Engineering a minibinder against a cysteine dioxygenase

An arginine on a helix of the target, a cysteine dioxygenase from Pseudonocardiaceae, offered a binder both a charged, hydrogen-bonding tip and a long stem to lean against. A 92-residue minibinder was varied against the surrounding site. All complexes were modelled, and all outcomes were predicted from them rather than measured.

Target sequence: MFAVPENTVALAAAPEVKHPARIAIEYALDRDRWRNQLRYDPAERFSVLLDRTDDHEIWLMSWLPGQSTDLHDHGSATGAFTIVSGVLTEQVMRTGDTLHLRPGQSRVFAPHYVHQVANQGADPAVSIHVYRATREMRTYP

Starting binder: RFELEVSPDPDDDSLIEVLITQDGDRFIVRIKLLNAEGRTATAEIEIEGDRPSVRIDSSGRRTVSVRLDDVDVEMDLDTISVRVRIDDFDLR

Co-folded model of the target and the binder:
Amino acid sequence: MFAVPENTVALAAAPEVKHPARIAIEYALDRDRWRNQLRYDPAERFSVLLDRTDDHEIWLMSWLPGQSTDLHDHGSATGAFTIVSGVLTEQVMRTGDTLHLRPGQSRVFAPHYVHQVANQGADPAVSIHVYRATREMRTYP
Amino acid sequence: RFELEVSPDPDDDSLIEVLITQDGDRFIVRIKLLNAEGRTATAEIEIEGDRPSVRIDSSGRRTVSVRLDDVDVEMDLDTISVRVRIDDFDLR
């Protein structure tokens, strides 16, 4: 049992910064925050910034069948994404695992996590992605 | 609230995977930790209603620790860590 709450840089007792996964899930459940900005782009995966705070960027993305990311990581930032509709396939570099993600499912990624995400299905997919701002993440033992 | 802490410097040979599923009134968090030696630790946290259950497994072990109403999990496998903490994660 620890005796002292965790703190971020420069914050001594501030309200906690929400985890990217919680933010993504909250946005997904509140359709009014994104439904009017949803578009589909046949040339490439669509993305639009829904909001930016001091701590996070929140993006809406859509994926027509066949659209994907390159294999990538996220540098030193942690983040999360959640599926709003459709199905996305994630391939994880380190293990070779393939995950099929459906509405109601979210993934969390640590810094330097390498993966590729694609829509391998026949229907469009929509997801919400949240990244910590470019500020360096802090942890403690 | 949901929290996830990660080792500040996981190298390329280790991995932390987290999958979160919300299905009706069930909230499930699955965690897999893989260290550079290939050892694994996994946890599955399920909250249904306000009753949590936790399953944890480790292929070698080094500190796995669970507890509480609001769940707490830990893991470690020689300080690749993870921590999770679920405080009242209300999605209804």
């Amino acid at each position: 049992m620890f005796a002292v709450p965790e703190n971020t840089v420069a914050l001594a007792a501030a309200p906690e910064v929400k985890h990217p996964a919680r933010i993504a899930i909250e946005y997904a459940l509140d359709r009014d925050r994104w439904r009017n900005q949803l578009r589909y782009d046949p040339a490439e995966r669509f993305s639009v910034l829904l909001d930016r705070t001091d701590d996070h960027e929140i993006w809406l993305m859509s994926w027509l069948p066949g659209q994907s990311t390159d294999l990538h990581d996220h540098g030193s930032a942690t983040g999360a994404f959640t599926i709003v509709s459709g199905v996305l396939t994630e391939q994880v570099m380190r293990t070779g695992d393939t995950l099929h993600l459906r509405p109601g499912q979210s993934r969390v990624f640590a810094p330097h996590y390498v993966h590729q995400v694609a829509n391998q299905g026949a229907d469009p997919a929509v997801s919400i992605h949240v990244y910590r701002a470019t500020r360096e993440m802090r942890t403690y033992p | 609230r949901f929290e996830l802490e990660v080792s500040p410097d996981p190298d390329d040979d280790s991995l932390i995977e987290v999958l979160i599923t919300q299905d009706g009134d069930r909230f499930i968090v699955r965690i897999k930790l893989l260290n550079a030696e290939g050892r694994t630790a996994t946890a599955e946290i399920e909250i249904e209603g306000d009753r949590p259950s936790v399953r944890i497994d480790s292929s070698g072990r080094r500190t796995v620790s669970v507890r509480l109403d609001d769940v707490d999990v830990e893991m470690d496998l020689d300080t690749i860590s993870v921590r999770v903490r679920i405080d009242d994660f209300d999605l209804r």

That arginine, Arg94, met binder Asp13 and Leu34. The binder's first strand ran along a target strand, with Val18, Ile20 and Gln22 making backbone hydrogen bonds to target Val108, Ser106 and Gly104, respectively. Each trial made three replacements in the best binder so far, called the template, so no replacement was tested alone.

Trial 1. For p.Glu3Lys + p.Ile16Lys + p.Leu19Asn, the model expected binding to fall sharply. No reliable complex emerged. Of the three binder residues, only Leu19 had made steady contact, against target Gln105 and Arg107. A short, polar asparagine may have covered their stems poorly.

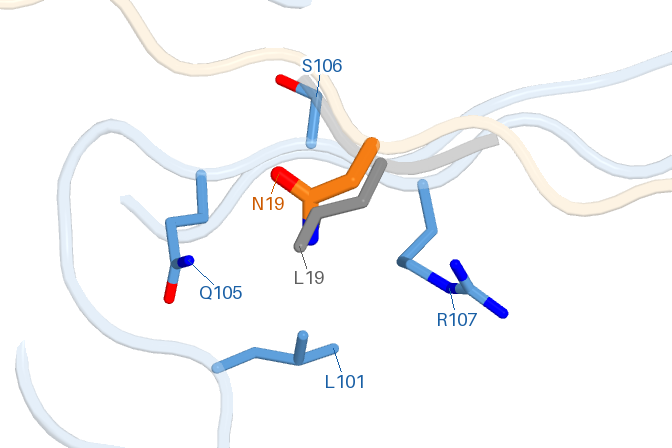
Binder p.Leu19Asn near target Gln105 and Arg107, with the old side chain gray, the new one orange and target residues blue. The close-ups each come from a single predicted structure, whose polar contacts are dashed; some don't hold up in repeat predictions, and the text doesn't count them.

Trial 2. With p.Val18Leu + p.Arg85Pro + p.Leu91Tyr, predicted affinity fell steeply. Binder Val18 had rested on target Val108, and binder Leu91 on target Ile25 and Leu29. Larger side chains might have crowded either spot, or proline distorted its loop, but the variant could not be placed with confidence.

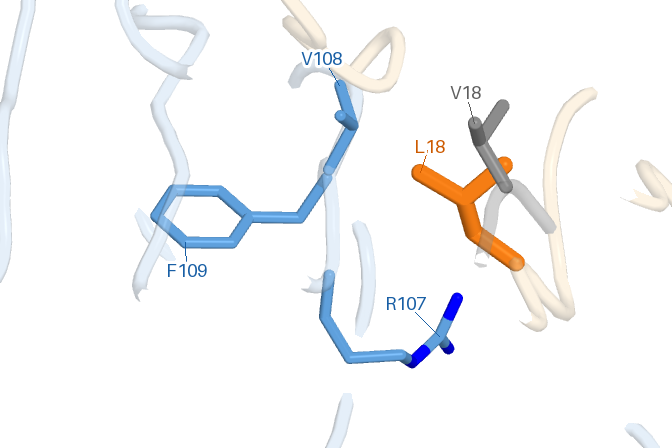
Binder p.Val18Leu, laid onto the template's pose, near target Arg107, Val108 and Phe109.

Trial 3. The p.Glu3Tyr + p.Val6Gln + p.Arg85Met mutant honestly looked like a wash in the prediction. The binder shifted, bringing its Gln6 against target Ala110 and its Tyr3 just within reach of target His19, while a faint contact with target Phe2 disappeared. The template was kept.

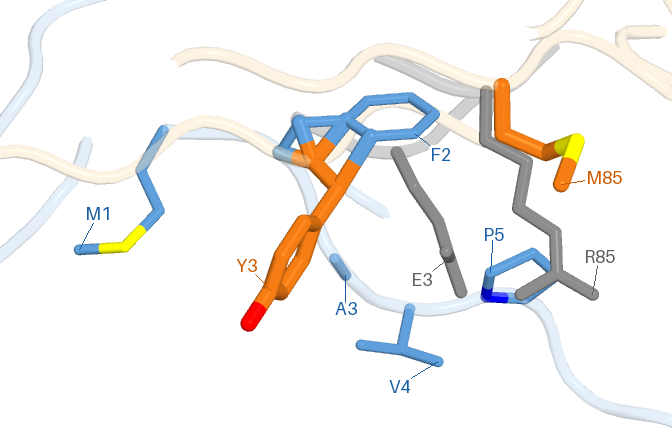
Binder p.Glu3Tyr + p.Arg85Met near target Met1 to Pro5, with the old binder laid onto the new pose.

Trial 4. Relative to the template, p.Ser14Asn + p.Glu17Leu + p.Leu19Glu greatly weakened the predicted association. Binder Glu17 had sat near the like charge of target Asp97, yet the variant lacking it found no convincing position. Any relief was perhaps outweighed by putting a charge where binder Leu19 had provided nonpolar packing.

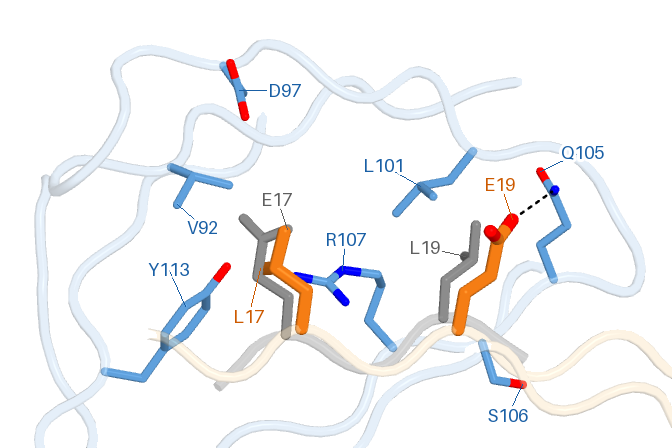
Binder p.Glu17Leu + p.Leu19Glu near target Asp97, Gln105 and Arg107.

Trial 5. The change was p.Arg1Gly + p.Leu15Phe + p.Leu34Ile, and the predicted hold was neither tighter nor looser. Binder Phe15 kept leucine's contact with target Tyr113 and added Val92, Arg94 and Thr95. However, the binder lost its Arg1 salt bridge to target Glu16, and its Ile34 only grazed target Arg94 and Thr95. Gains and losses may have cancelled, and the template stood.

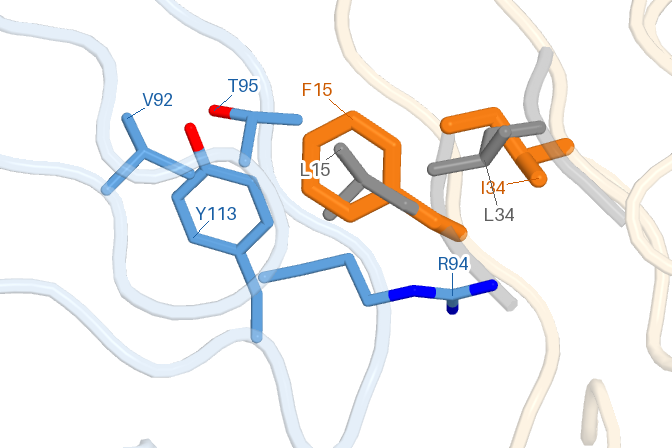
Binder p.Leu15Phe + p.Leu34Ile near target Val92, Arg94, Thr95 and Tyr113.

Trial 6. For p.Arg1Lys + p.Val18Leu + p.Leu19Phe, the model expected far weaker binding. It gave no dependable arrangement. This second loss involving binder Leu18 suggested, without proving, that the compact, strand-favoring valine better suited target Val108.

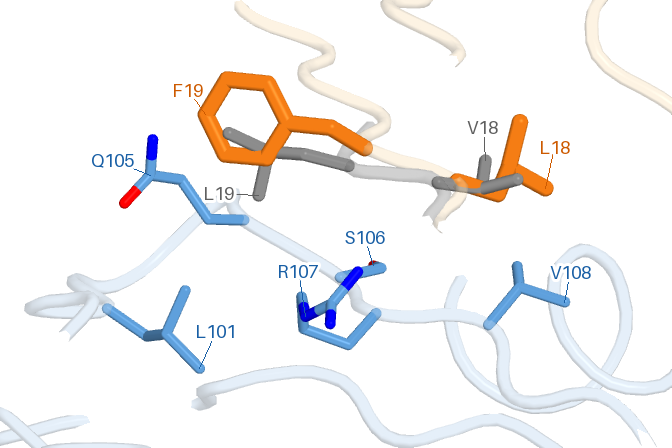
Binder p.Val18Leu + p.Leu19Phe, laid onto the template's pose, near target Gln105, Arg107 and Val108.

Trial 7. With p.Leu15Tyr + p.Ile20Thr + p.Asn35Glu, computed affinity dropped sharply. Binder Leu15 had touched target Tyr113, and binder Ile20 had paired with target Ser106. Both positions gained hydroxyl groups, which are costly to bury without a partner, but the complex was too uncertain to confirm that explanation.

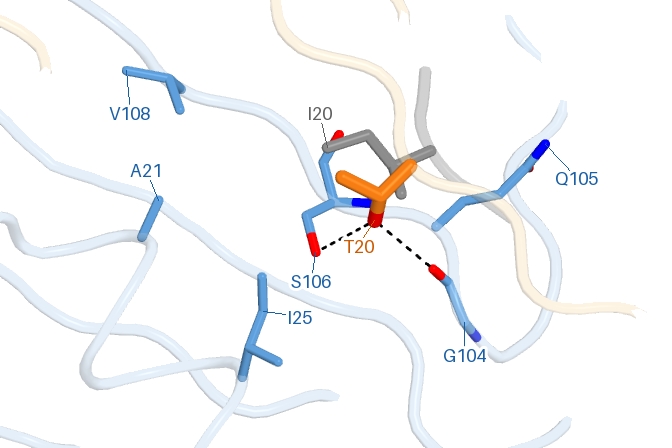
Binder p.Ile20Thr near target Ala21, Ile25 and Ser106.

Trial 8. The p.Arg1Lys + p.Glu17Lys + p.Arg83Ala mutant looked like a long step backward in the prediction. Binder Lys17 might have been expected to attract target Asp97, but no credible complex formed. Repulsion from target Arg107 was one possible cause, and disturbance of the salt bridge to target Glu16 another.

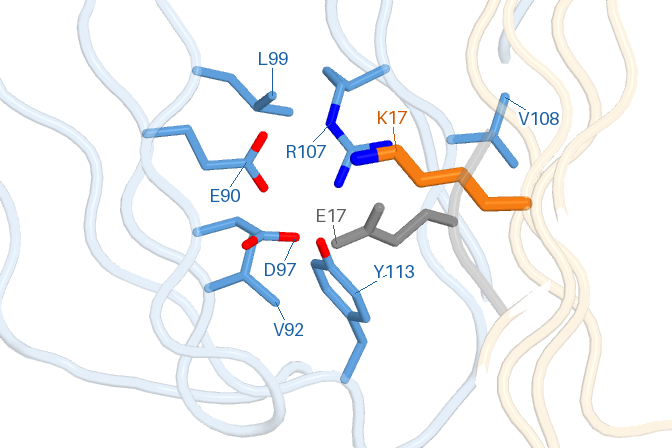
Binder p.Glu17Lys, laid onto the template's pose, near target Asp97 and Arg107.

Trial 9. Relative to the template, p.Pro8Ala + p.Asp12Pro + p.Leu15Ile strengthened the predicted association. Binder Pro12 made a backbone hydrogen bond to target Arg94, which aspartate had only brushed. Binder Ile15 lay against target Arg94 and Thr95, whereas leucine had met Tyr113, and binder Ala8 lightly touched target Pro111. A loop better shaped around the arginine plausibly helped. This variant became the template.

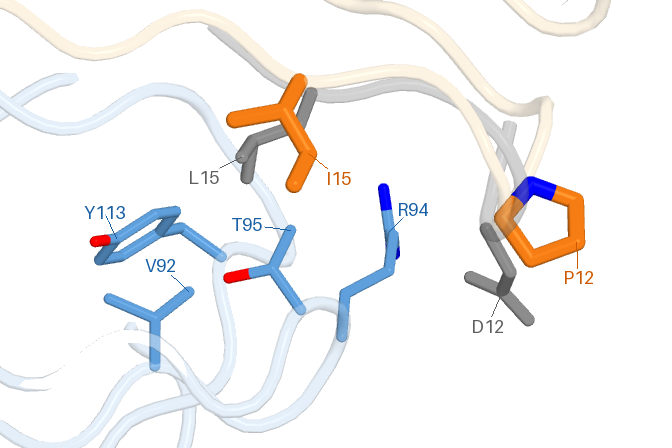
Binder p.Leu15Ile + p.Asp12Pro near target Arg94, Thr95 and Tyr113.

Trial 10. The change was p.Glu3Gln + p.Glu17Gly + p.Leu91Val, and the predicted hold was much looser. The binder's placement became uncertain. Flexible glycine may have destabilized its first strand, while valine shortened a side chain that had reached target Arg22, Ile25 and Glu26.

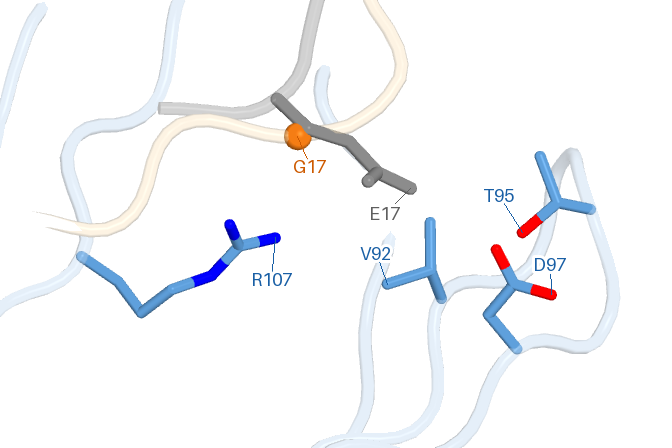
Binder p.Glu17Gly near target Thr95, Asp97 and Arg107.

Trial 11. For p.Val6Ala + p.Ala8Leu + p.Asp11Met, the model expected binding to fall. The binder docked differently, with its Met11 against target Val108, Phe109 and Ala110 and its Leu8 backbone bonded to target His19. These gains apparently did not repay the lost packing of binder Val6 on target Ala110 and the lost backbone bond from binder Asp11 to target Arg94.

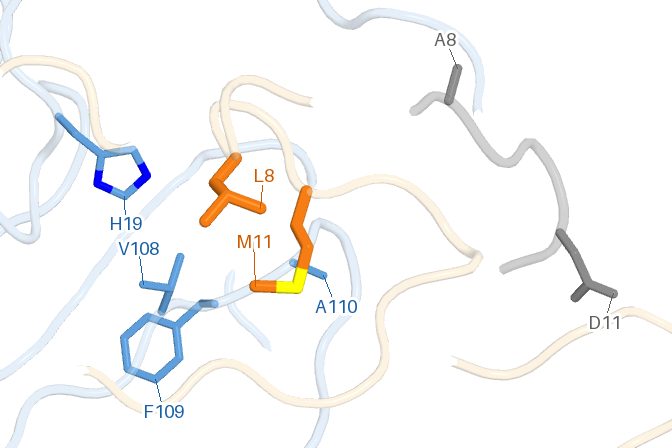
Binder p.Asp11Met + p.Ala8Leu near target His19, Val108 and Ala110, with the old binder laid onto the new pose.

Trial 12. With p.Glu3Asp + p.Ser14Phe + p.Leu91Tyr, predicted affinity fell a long way. No trustworthy structure resulted. Phenylalanine may have disturbed the backbone bond from binder Ser14 to target Arg94, and binder Tyr91, again part of a heavy loss, may have been too bulky for the target helix.

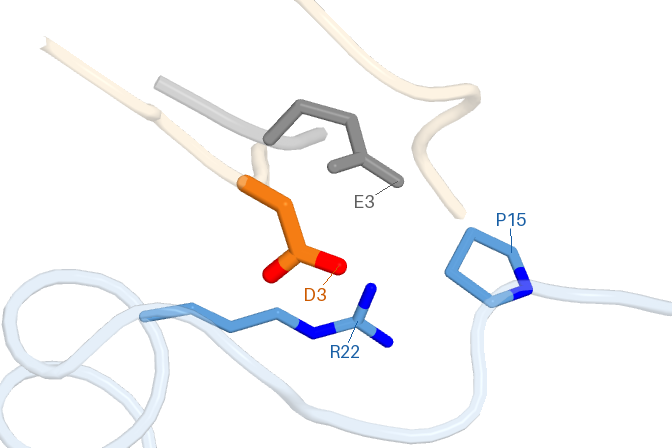
Binder p.Glu3Asp, laid onto the template's pose, near target Pro15 and Arg22.

Trial 13. The p.Gln22Leu + p.Leu68His + p.Asp90Glu mutant looked like an improvement in the prediction. Binder Leu22 kept the backbone bond to target Gly104 and added nonpolar contact with target Leu29. Binder Glu90, longer than aspartate, formed a salt bridge with target Arg22 despite approaching target Glu26. Either gain could have contributed, whereas binder His68 made no lasting contact. All three replacements were carried forward.

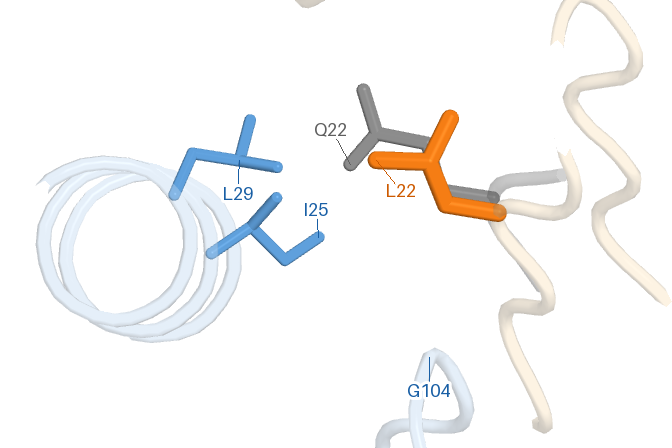
Binder p.Gln22Leu near target Ile25, Leu29 and Gly104.

Trial 14. Relative to the template, p.Val6Glu + p.Asn35Asp + p.Asp88Asn strengthened the modelled association. Binder Glu6 exchanged valine's packing on target Ala110 for a hydrogen bond to target His19 and a salt bridge with target Arg132. Binder Asp35 gained a backbone bond to target Arg94, while binder Asn88 made no steady contact. Elsewhere, binder Glu17 gained a salt bridge with target Arg107. The new polar contacts seemingly outweighed losses that included the backbone pairing of binder Val18 with target Val108. This variant became the template.

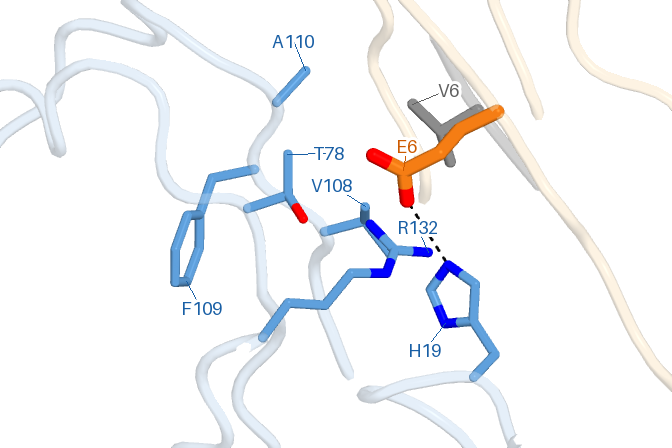
Binder p.Val6Glu near target His19, Ala110 and Arg132.

Trial 15. The change was p.Glu6Trp + p.Glu17Asp + p.Leu19Trp, and the predicted hold was far looser. Binder Trp6 lay on target Val108 and Ala110 but gave up the bonds to His19 and Arg132. Binder Asp17 kept the bridge to target Arg107 but lost Thr95. Although binder Trp19 reached target Leu99 and Leu101, added bulk appeared to be a poor substitute for matched polar contacts.

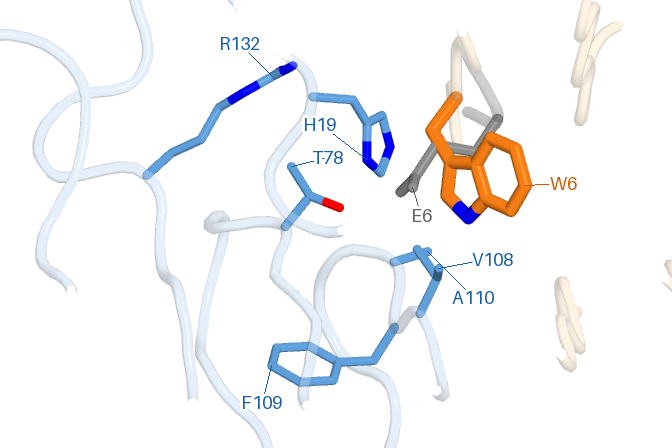
Binder p.Glu6Trp near target His19, Val108, Ala110 and Arg132.

Trial 16. For p.Leu19Phe + p.Leu34Asn + p.Ala36Glu, the model expected binding to decline. Binder Phe19 extended its packing to target Leu101 and Arg107, but binder positions 34 and 36 lost touch with target Arg94. Hydrogen bonds from binder Glu17 and Thr21 to target Thr95 and Gln105 also vanished, probably adding to the cost.

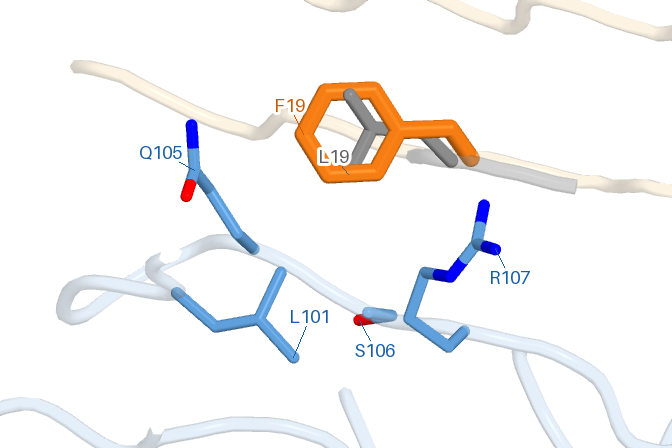
Binder p.Leu19Phe near target Leu101, Gln105 and Arg107.

Trial 17. With p.Glu6Asp + p.Ile20Tyr + p.Asp35Gln, computed affinity fell sharply. Binder Asp6 may have been too short to span target His19 and Arg132, or binder Tyr20 too large beside the paired strands. Without a reliable complex, the cause remained open.

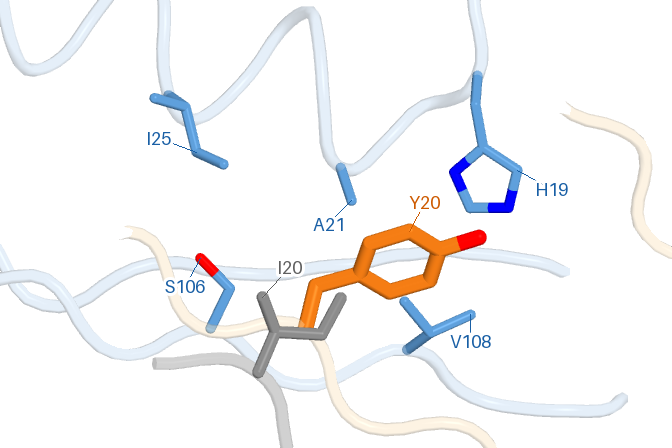
Binder p.Ile20Tyr near target Ala21, Ile25 and Ser106.

Trial 18. The p.Glu6Val + p.Ala8Gln + p.Val29Ile mutant looked like a step backward in the prediction. Binder Val6 and Gln8 both leaned on target Ala110, and binder Ile29 made no steady contact. Other contacts came and went, but the bonds from binder Glu6 to target His19 and Arg132 were lost, again suggesting that glutamate mattered there.

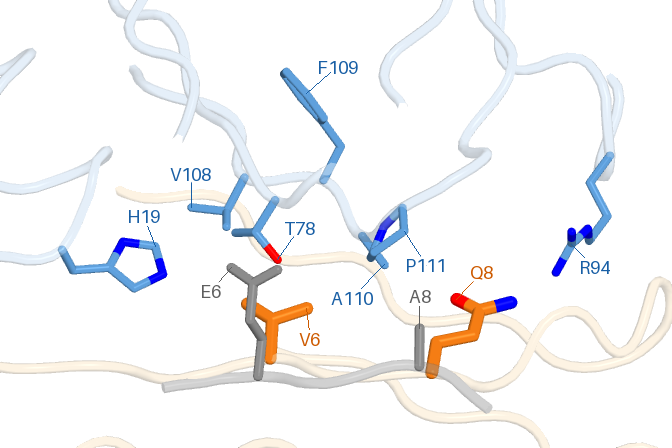
Binder p.Glu6Val + p.Ala8Gln near target His19, Val108 and Ala110.

The best design was that of trial 14, which also carried the replacements from trials 9 and 13. It was predicted to bind far better than the starting binder, and its interface was modelled with confidence.

Final binder: RFELEESADPDPDSIIEVLITLDGDRFIVRIKLLDAEGRTATAEIEIEGDRPSVRIDSSGRRTVSVRHDDVDVEMDLDTISVRVRIDNFELR

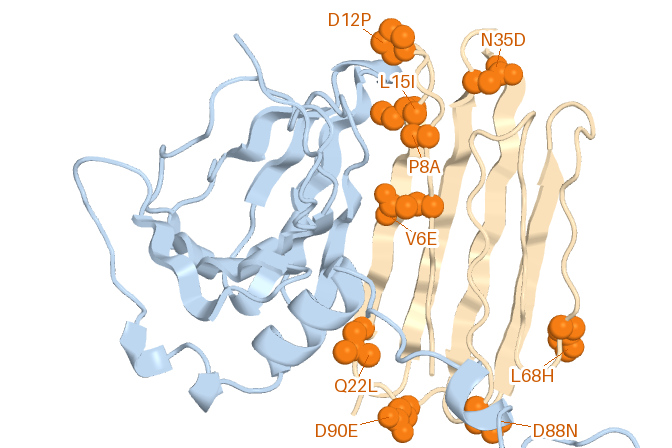
The whole final complex, with the target pale blue, the binder pale orange and side chains that differ from the start as orange spheres.

The predictions favored a binder strand paired with target Gly104 and Ser106, bearing glutamate at position 17 for target Thr95 and Arg107, modest aliphatic side chains at 18 to 20, threonine at 21 for target Gln105, and leucine at 22 for target Leu29. Around target Arg94, they favored backbone hydrogen bonds from binder positions 13 and 35, with nonpolar packing from 15 and 34. On the flanks, they favored binder Glu6 for target His19 and Arg132, binder Glu90 for target Arg22, and binder Leu91 against target Ile25.

Because replacements came in groups, the things to avoid were inferred rather than isolated. Predicted binding fell in every trial that altered binder positions 17 to 20, replaced its Leu91, or removed its Glu6, even when a larger side chain touched more of the target.